Mutating a nanobody against ribonuclease VapC

The target was bacterial ribonuclease VapC: MIVADTNVIAYLLIPSPFTEMAEQLYTQDTEWVAPALWRSEFRNVLSLYMRRSLLSLDQAVALQEEAEDLLRGNEYDVVSADVLALSRDSGCSAYDCEFVVLARFLGVPLVTADRRLARAFPQYARPLETAAG

The starting nanobody, numbered sequentially along its chain, was: EVQLVESGGGLVQPGGSLTLSCAASGFTISDAVLAWYRQAPGKKRELVAGITDTGRTYYADSVKGRFTISRDNAKNSVYLQMNSLRAEDTAVYYCAAYDLDGGATAGLAYWGQGTLVTVSS

Predicted complex (target, then binder):
């Protein structure tokens, strides 16, 4: 079990130079979990791609449905007080802190492509290029 | 403002060659992962080639041995050398950049506007 950052979910489903690493990570551990916020973040990723004319609405809807199927039954709520305390103490956004709080609560690593986030929480977060192997 | 501007597309006969260029402005590519994608009419956008900040390369099976990606950090640019072109290589080609230090929603690529490559007799 790992907590997957939204960017790792995006690399798995939207072909990129990191897709092979994300696929290798999925082969090693098929149980990906995320805070419920991931849906809103993934919608925002797809919205930005549509604004740049890189995806049609139909393509974006299909990708969102595929991501939601991947995370079905593995979405968690996080405790607001824990998120706000971690955000205050680290200076990281509350959005990022949801992923870290979940990883801390479940006792599993957060995997992220954001090197800045991985550096901020080295005891909880692993870079994708390291975690994939 | 981050911008990626592709150039070098055009009409070429089968077996011909083209070099695509992508110039970045508004950020420095030295820490970025760079890629070329293509989209043929009615098809999904597909990854063609990638190059990491350390110089590791990736190629789609359909272009391996014919296409070469390279980067020039001093010129803030990425290139795609396309040789032995085929009709199925006809597409709009897009440059993409992944900034791995870019923040909380890092999973986004910056994209260019695209350059058309037509392989036809």
């Amino acid at each position: 079990m790992i907590v997957a950052d939204t960017n790792v979910i995006a690399y798995l489903l939207i072909p990129s130079p990191f897709t092979e690493m994300a696929e290798q990570l999925y082969t090693q551990d098929t149980e990906w979990v995320a805070p419920a916020l991931w849906r809103s973040e993934f919608r925002n990723v797809l919205s930005l791609y549509m604004r740049r004319s890189l995806l049609s609405l139909d393509q974006a809807v299909a990708l969102q449905e595929e991501a939601e199927d991947l995370l079905r039954g593995n979405e968690y709520d996080v405790v607001s007080a824990d998120v706000l305390a971690l955000s205050r103490d680290s200076g990281c956004s509350a959005y990022d802190c949801e992923f870290v709080v979940l990883a801390r609560f479940l006792g599993v690593p957060l995997v992220t492509a954001d090197r800045r986030l991985a550096r901020a929480f080295p005891q909880y977060a692993r870079p994708l290029e390291t975690a994939a192997g | 403002e981050v911008q990626l501007v592709e150039s070098g597309g055009g009409l070429v006969q089968p077996g011909g060659s083209l070099t695509l260029s992508c110039a970045a402005s508004g950020f420095t590519i030295s820490d970025a992962v760079l890629a070329w994608y293509r989209q043929a009419p009615g098809k999904k956008r597909e990854l063609v080639a990638g190059i990491t900040d350390t110089g590791r390369t990736y190629y789609a099976d359909s272009v391996k041995g014919r296409f070469t990606i390279s980067r020039d950090n001093a010129k803030n640019s990425v290139y795609l050398q396309m040789n032995s072109l085929r009709a199925e290589d006809t597409a709009v080609y897009y440059c993409a950049a992944y900034d791995l230090d870019g923040g909380a929603t890092a999973g986004l690529a910056y994209w260019g506007q695209g350059t058309l490559v037509t392989v036809s007799s």

Nothing here was measured; all structures and effects on binding are computed predictions.

Variant A104->P, in the binder's CDR3 loop, was predicted to bind on par with the starting design. Neither could be placed reliably on the target, so contacts offered no explanation. The starting design remained the template, the best design so far and the basis for the next variant.

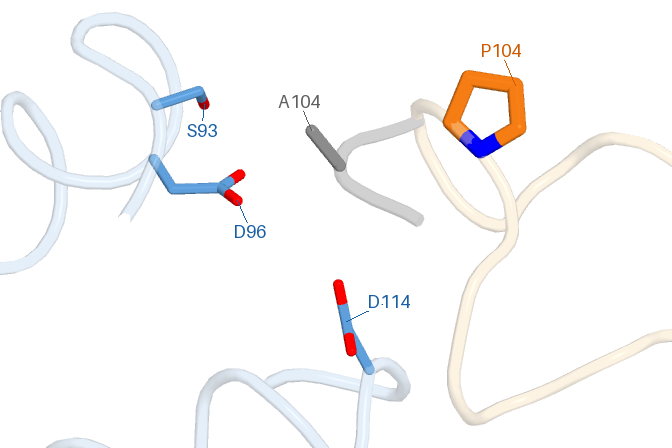
A104->P is shown with the old side chain in gray, the new one in orange, and target S93, D96 and D114 in blue. Each close-up shows one of several predicted models, with close polar atoms joined by dashes; the discussion ignores those that don't recur across predictions.

The binder was changed by Y98->I in CDR3, and predicted binding suffered. An aromatic ring had given way to a smaller, branched side chain, but with the binding geometry still uncertain, no lost contact could be identified. Y98 stayed.

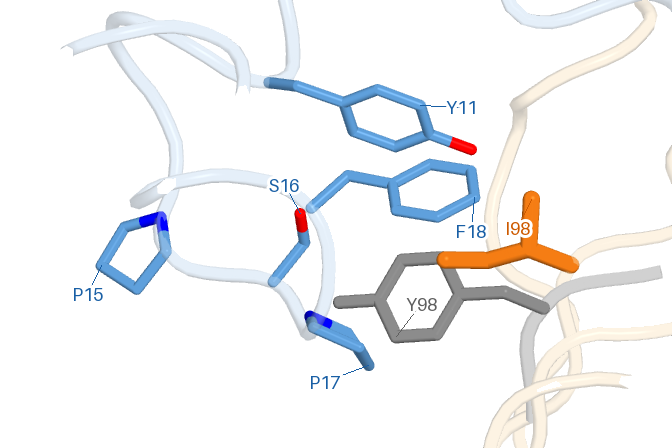
Y98->I is shown with target Y11, P15, S16, P17 and F18.

The A109->P variant was predicted to be a stronger binder and became the template. The nanobody now had a defined position on the target, although the proline only grazed target Y49. Because proline restricts the backbone, it may have helped by shaping CDR3.

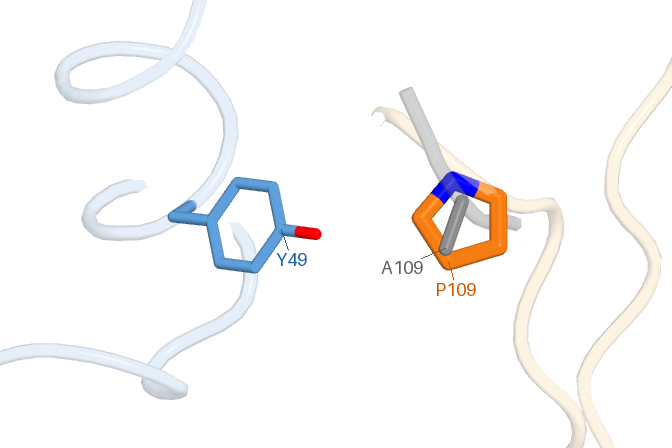
A109->P is shown beside target Y49.

Predicted binding after G107->A in CDR3 matched that of the template. The glycine backbone had hydrogen-bonded to target Y49, whereas alanine rested against target N7 and Y11. Binder A106 meanwhile traded packing against N7 for a backbone hydrogen bond to Y11. These exchanges apparently cancelled, and the mutation was not kept.

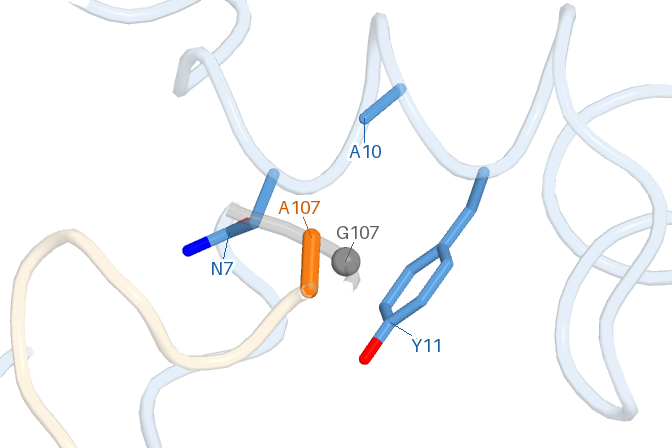
G107->A is shown with target N7, A10 and Y11.

Variant G50->I/G102->L/A106->I was expected to bind far more loosely than the template and was discarded. G50 in CDR2 and G102 in CDR3 had brushed target P17 and R116, respectively, while A106 lay against target N7. With three bulkier residues, the binder lost its defined placement. Crowding or lost glycine flexibility could explain this, but no single mutation could be blamed.

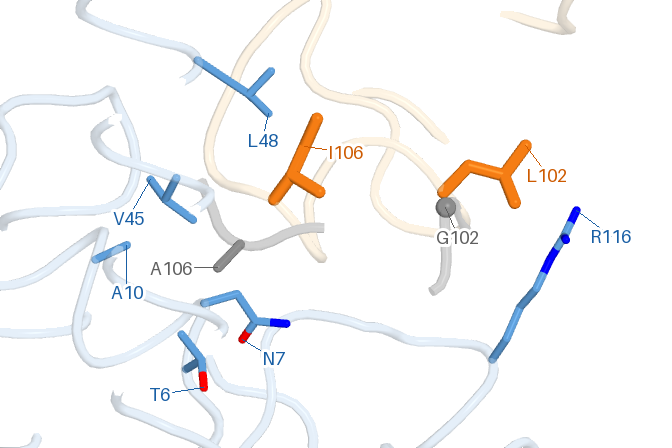
G102->L and A106->I are shown with target T6, N7, A10, V45, L48 and R116.

The binder was changed by L108->F in CDR3, which enhanced predicted binding. Leucine had contacted target L48 and Y49; phenylalanine kept both and reached R52 on the same helix. An aromatic face suits both hydrophobic neighbors and arginine's flat, charged group. This plausibly outweighed the loss of binder R56's contact with target M21 and binder G107's hydrogen bond to Y49. F108 entered the template.

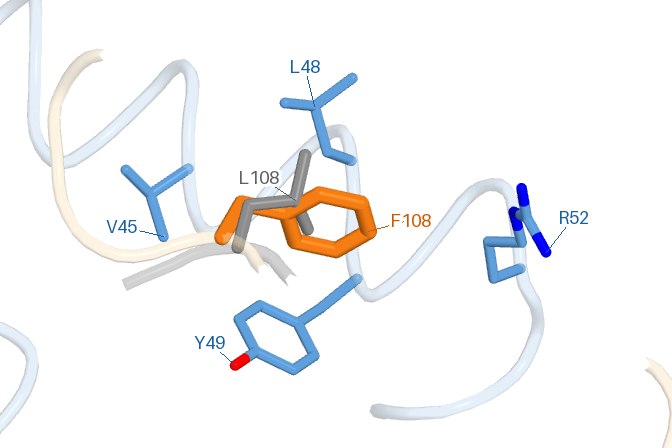
L108->F is shown with target V45, L48, Y49 and R52.

The D101->N variant was predicted to be a far weaker binder than the template. Neutralizing this CDR3 aspartate reduced its salt bridge with target R119 to a hydrogen bond. The binder also shifted: its A35, Y37 and L47 lost their hold on target P15 and P17, while contacts formed with target R52, L54 and R115. Since the two side chains are similar in size, the charge probably mattered. D101 stayed.

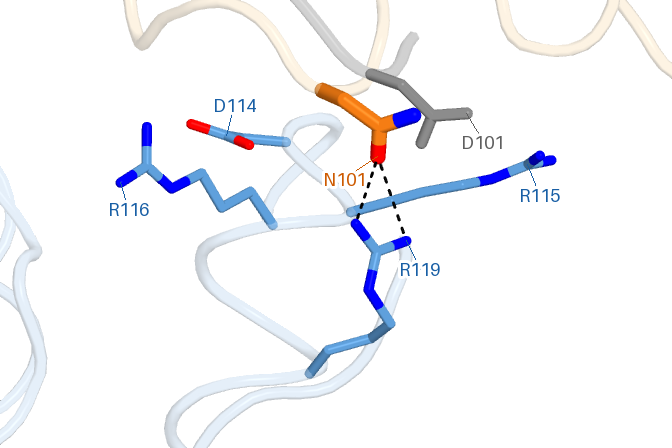
D101->N is shown with target D114, R115, R116 and R119.

Modelled binding after G107->L was on par with that of the template. Glycine had made only glancing contacts, whereas leucine lay against target T6, N7 and V45. Binder A106 also gained a backbone hydrogen bond to target Y11 and contact with target D114. There was evidently room, but the added contacts brought no clear benefit, and the template stood.

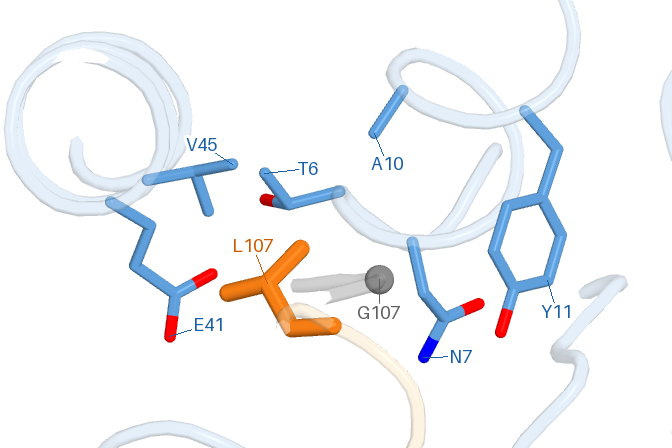
G107->L is shown with target T6, N7, A10, Y11, E41 and V45.

Variant F108->W was expected to bind more loosely than the template and was set aside. Tryptophan retained the contacts with target L48, Y49 and R52 and added L54, so contacts alone did not explain the decline. The larger ring may have fitted less comfortably.

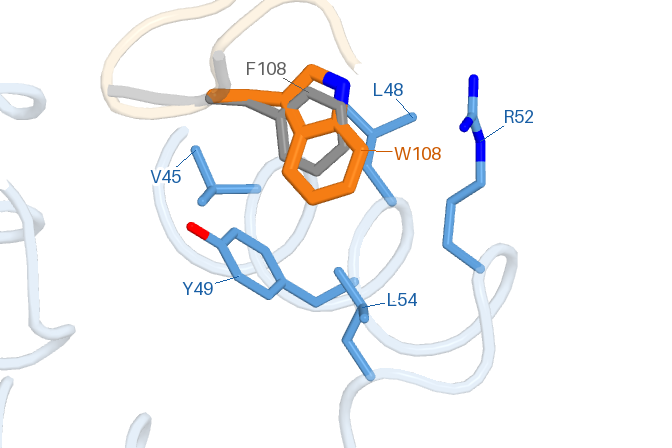
F108->W is shown with target V45, L48, Y49, R52 and L54.

The binder was changed by L100->R in CDR3, and predicted binding was severely impaired. Leucine had nestled against target F18 and R115, its backbone hydrogen-bonded to that of R115. With arginine, no reliable binding geometry emerged, perhaps because a positive charge had replaced a hydrophobic group beside a target arginine. L100 stayed.

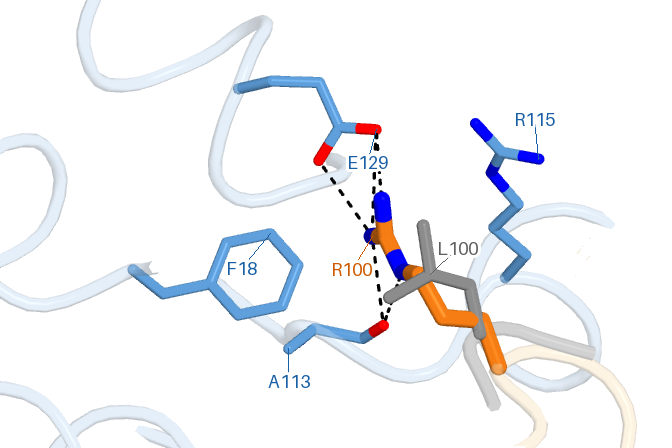
L100->R is shown with target F18, A113, R115 and E129.

The F108->M variant was modelled as a weaker binder than the template. Methionine met the same target residues, L48, Y49 and R52, leaving the difference unexplained by contacts. Alongside leucine and tryptophan, it suggested a preference for a flat ring of moderate size. F108 stayed.

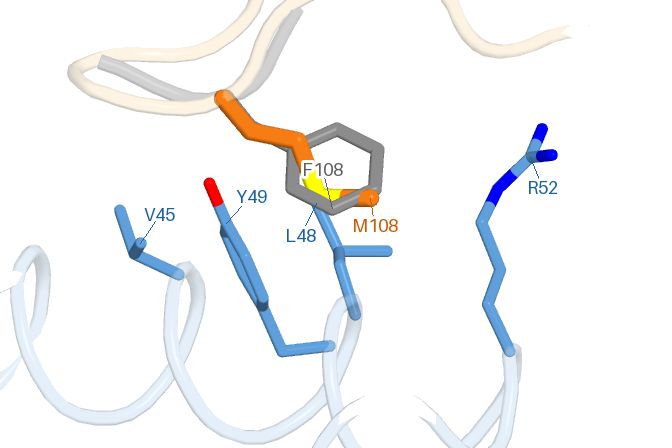
F108->M is shown with target V45, L48, Y49 and R52.

Predicted binding after Y98->L was far worse than that of the template. Tyrosine had spanned target Y11, S16, P17 and F18; leucine only skimmed Y11 and F18. Binder A35, Y37 and L47 again lost contacts with target P15 and P17, and new ones with target M21, S53 and L54 did not compensate. The tyrosine, which seemed to seat the binder on the P15 to P17 loop, was retained.

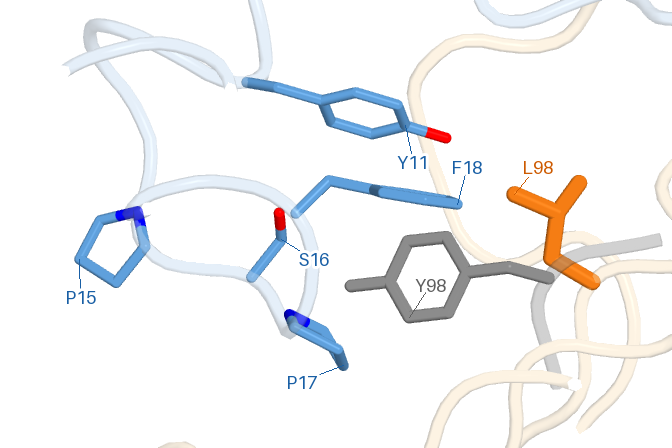
Y98->L is shown with target Y11, P15, S16, P17 and F18.

Variant R56->S/A106->S/G107->A was predicted to bind more tightly and became the template. Position 56 in CDR2 had no persistent target contact before or after, and contacts at 106 remained light. A107 settled against target N7, Y11 and V45 and regained the backbone hydrogen bond to Y49, while binder Y58 met target E20. G107->A alone had been neutral on an earlier template, so the gain could not be assigned to one mutation.

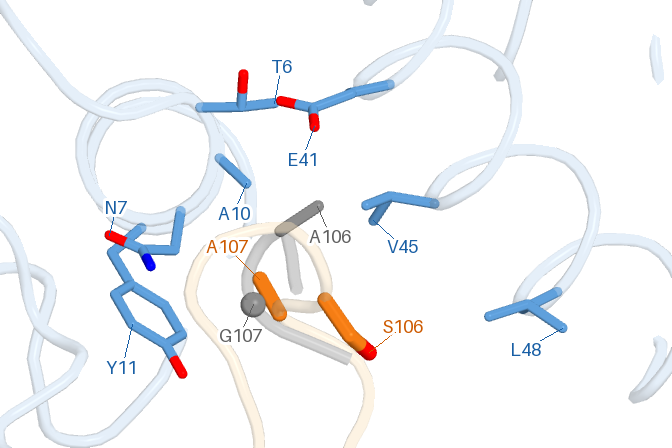
A106->S and G107->A are shown with target residues including N7, Y11, V45 and L48.

The binder was changed by V33->A in CDR1, and computed binding improved over the template. Alanine kept valine's contacts with target P17 and F18. Binder D31 gained a salt bridge with target R115, and binder T52 and D53 met F18 and R115, respectively, although binder L47 left P17 and binder Y98 left F18. The smaller side chain may have let CDR1 and CDR2 settle closer. A33 was carried forward.

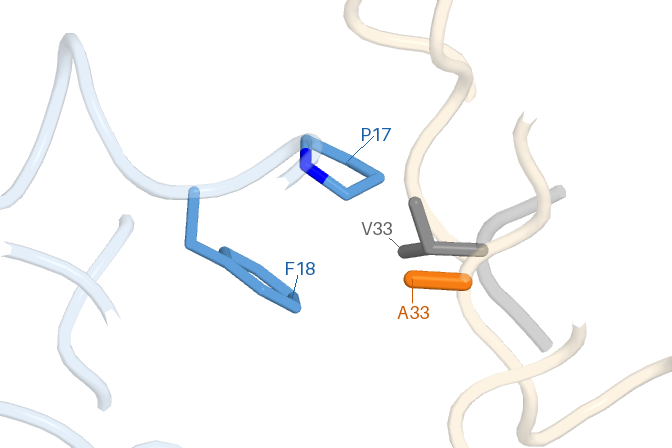
V33->A is shown with target P17 and F18.

The Y98->V variant was predicted to be a far weaker binder than the template and was rejected. Tyrosine had covered target Y11, S16 and P17; with valine, the binder's placement became uncertain. Like isoleucine and leucine, valine presumably could not replace the ring's broad surface.

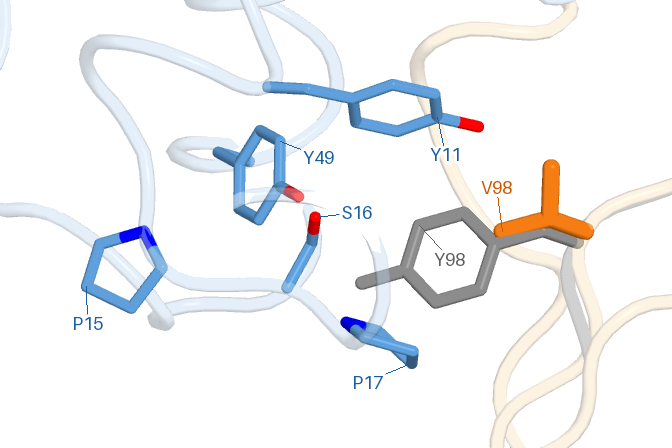
Y98->V is shown with target Y11, P15, S16, P17 and Y49.

Computed binding after L34->I/I51->T/F108->H was far worse than that of the template, which was kept. Position 34 in CDR1 retained its faint contact with target P17, while position 51 in CDR2 lost its own. Histidine contacted target L48 and Y49 and hydrogen-bonded to the L48 backbone, but lost target R52. Binder D31, A33 and S106 also lost interactions with target R115, P17 and Y11, respectively. The more polar ring may have contributed, though the three effects could not be separated.

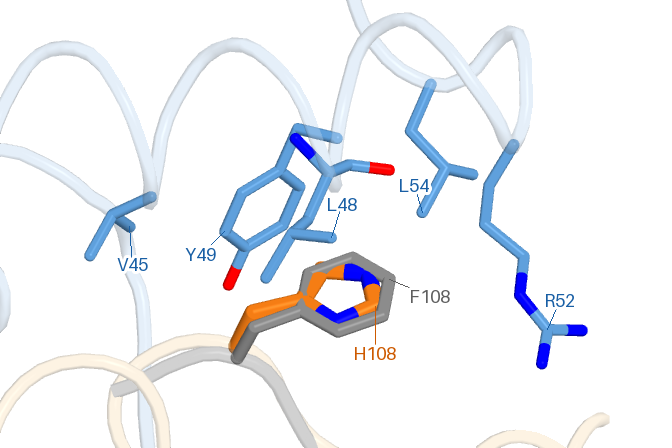
F108->H is shown with target V45, L48, Y49, R52 and L54.

The best design carried V33->A/R56->S/A106->S/G107->A/L108->F/A109->P. It had a confidently modelled interface and was predicted to bind far better than the starting nanobody.

Its sequence was: EVQLVESGGGLVQPGGSLTLSCAASGFTISDAALAWYRQAPGKKRELVAGITDTGSTYYADSVKGRFTISRDNAKNSVYLQMNSLRAEDTAVYYCAAYDLDGGATSAFPYWGQGTLVTVSS

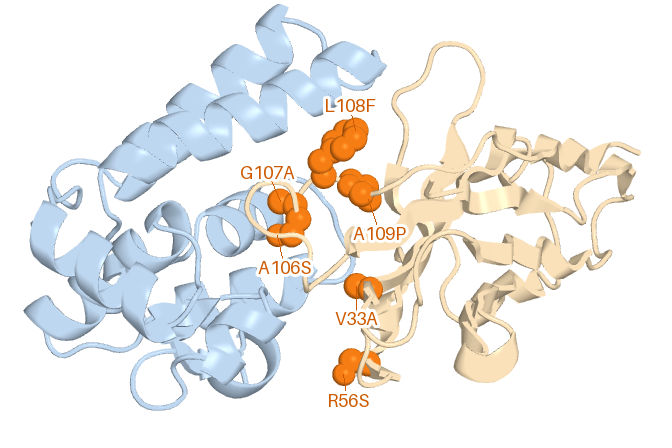
The final complex is shown with the target in pale blue, the binder in pale orange, and side chains differing from the start as orange spheres.

The predictions favored a binder whose CDR3 carried the interface: tyrosine at 98 against target Y11, S16 and P17, hydrophobic leucine at 100 against target F18 and R115, a negative charge at 101 facing target R119, and phenylalanine at 108 against target L48, Y49 and R52. They also favored proline at 109 and a small side chain at 33, with binder D31 and D53 pairing with target R115. Position 107 tolerated glycine, alanine or leucine. The changes to avoid were aliphatic residues at 98, arginine at 100, loss of charge at 101, larger or nonaromatic residues at 108, and simultaneous added bulk at 50, 102 and 106.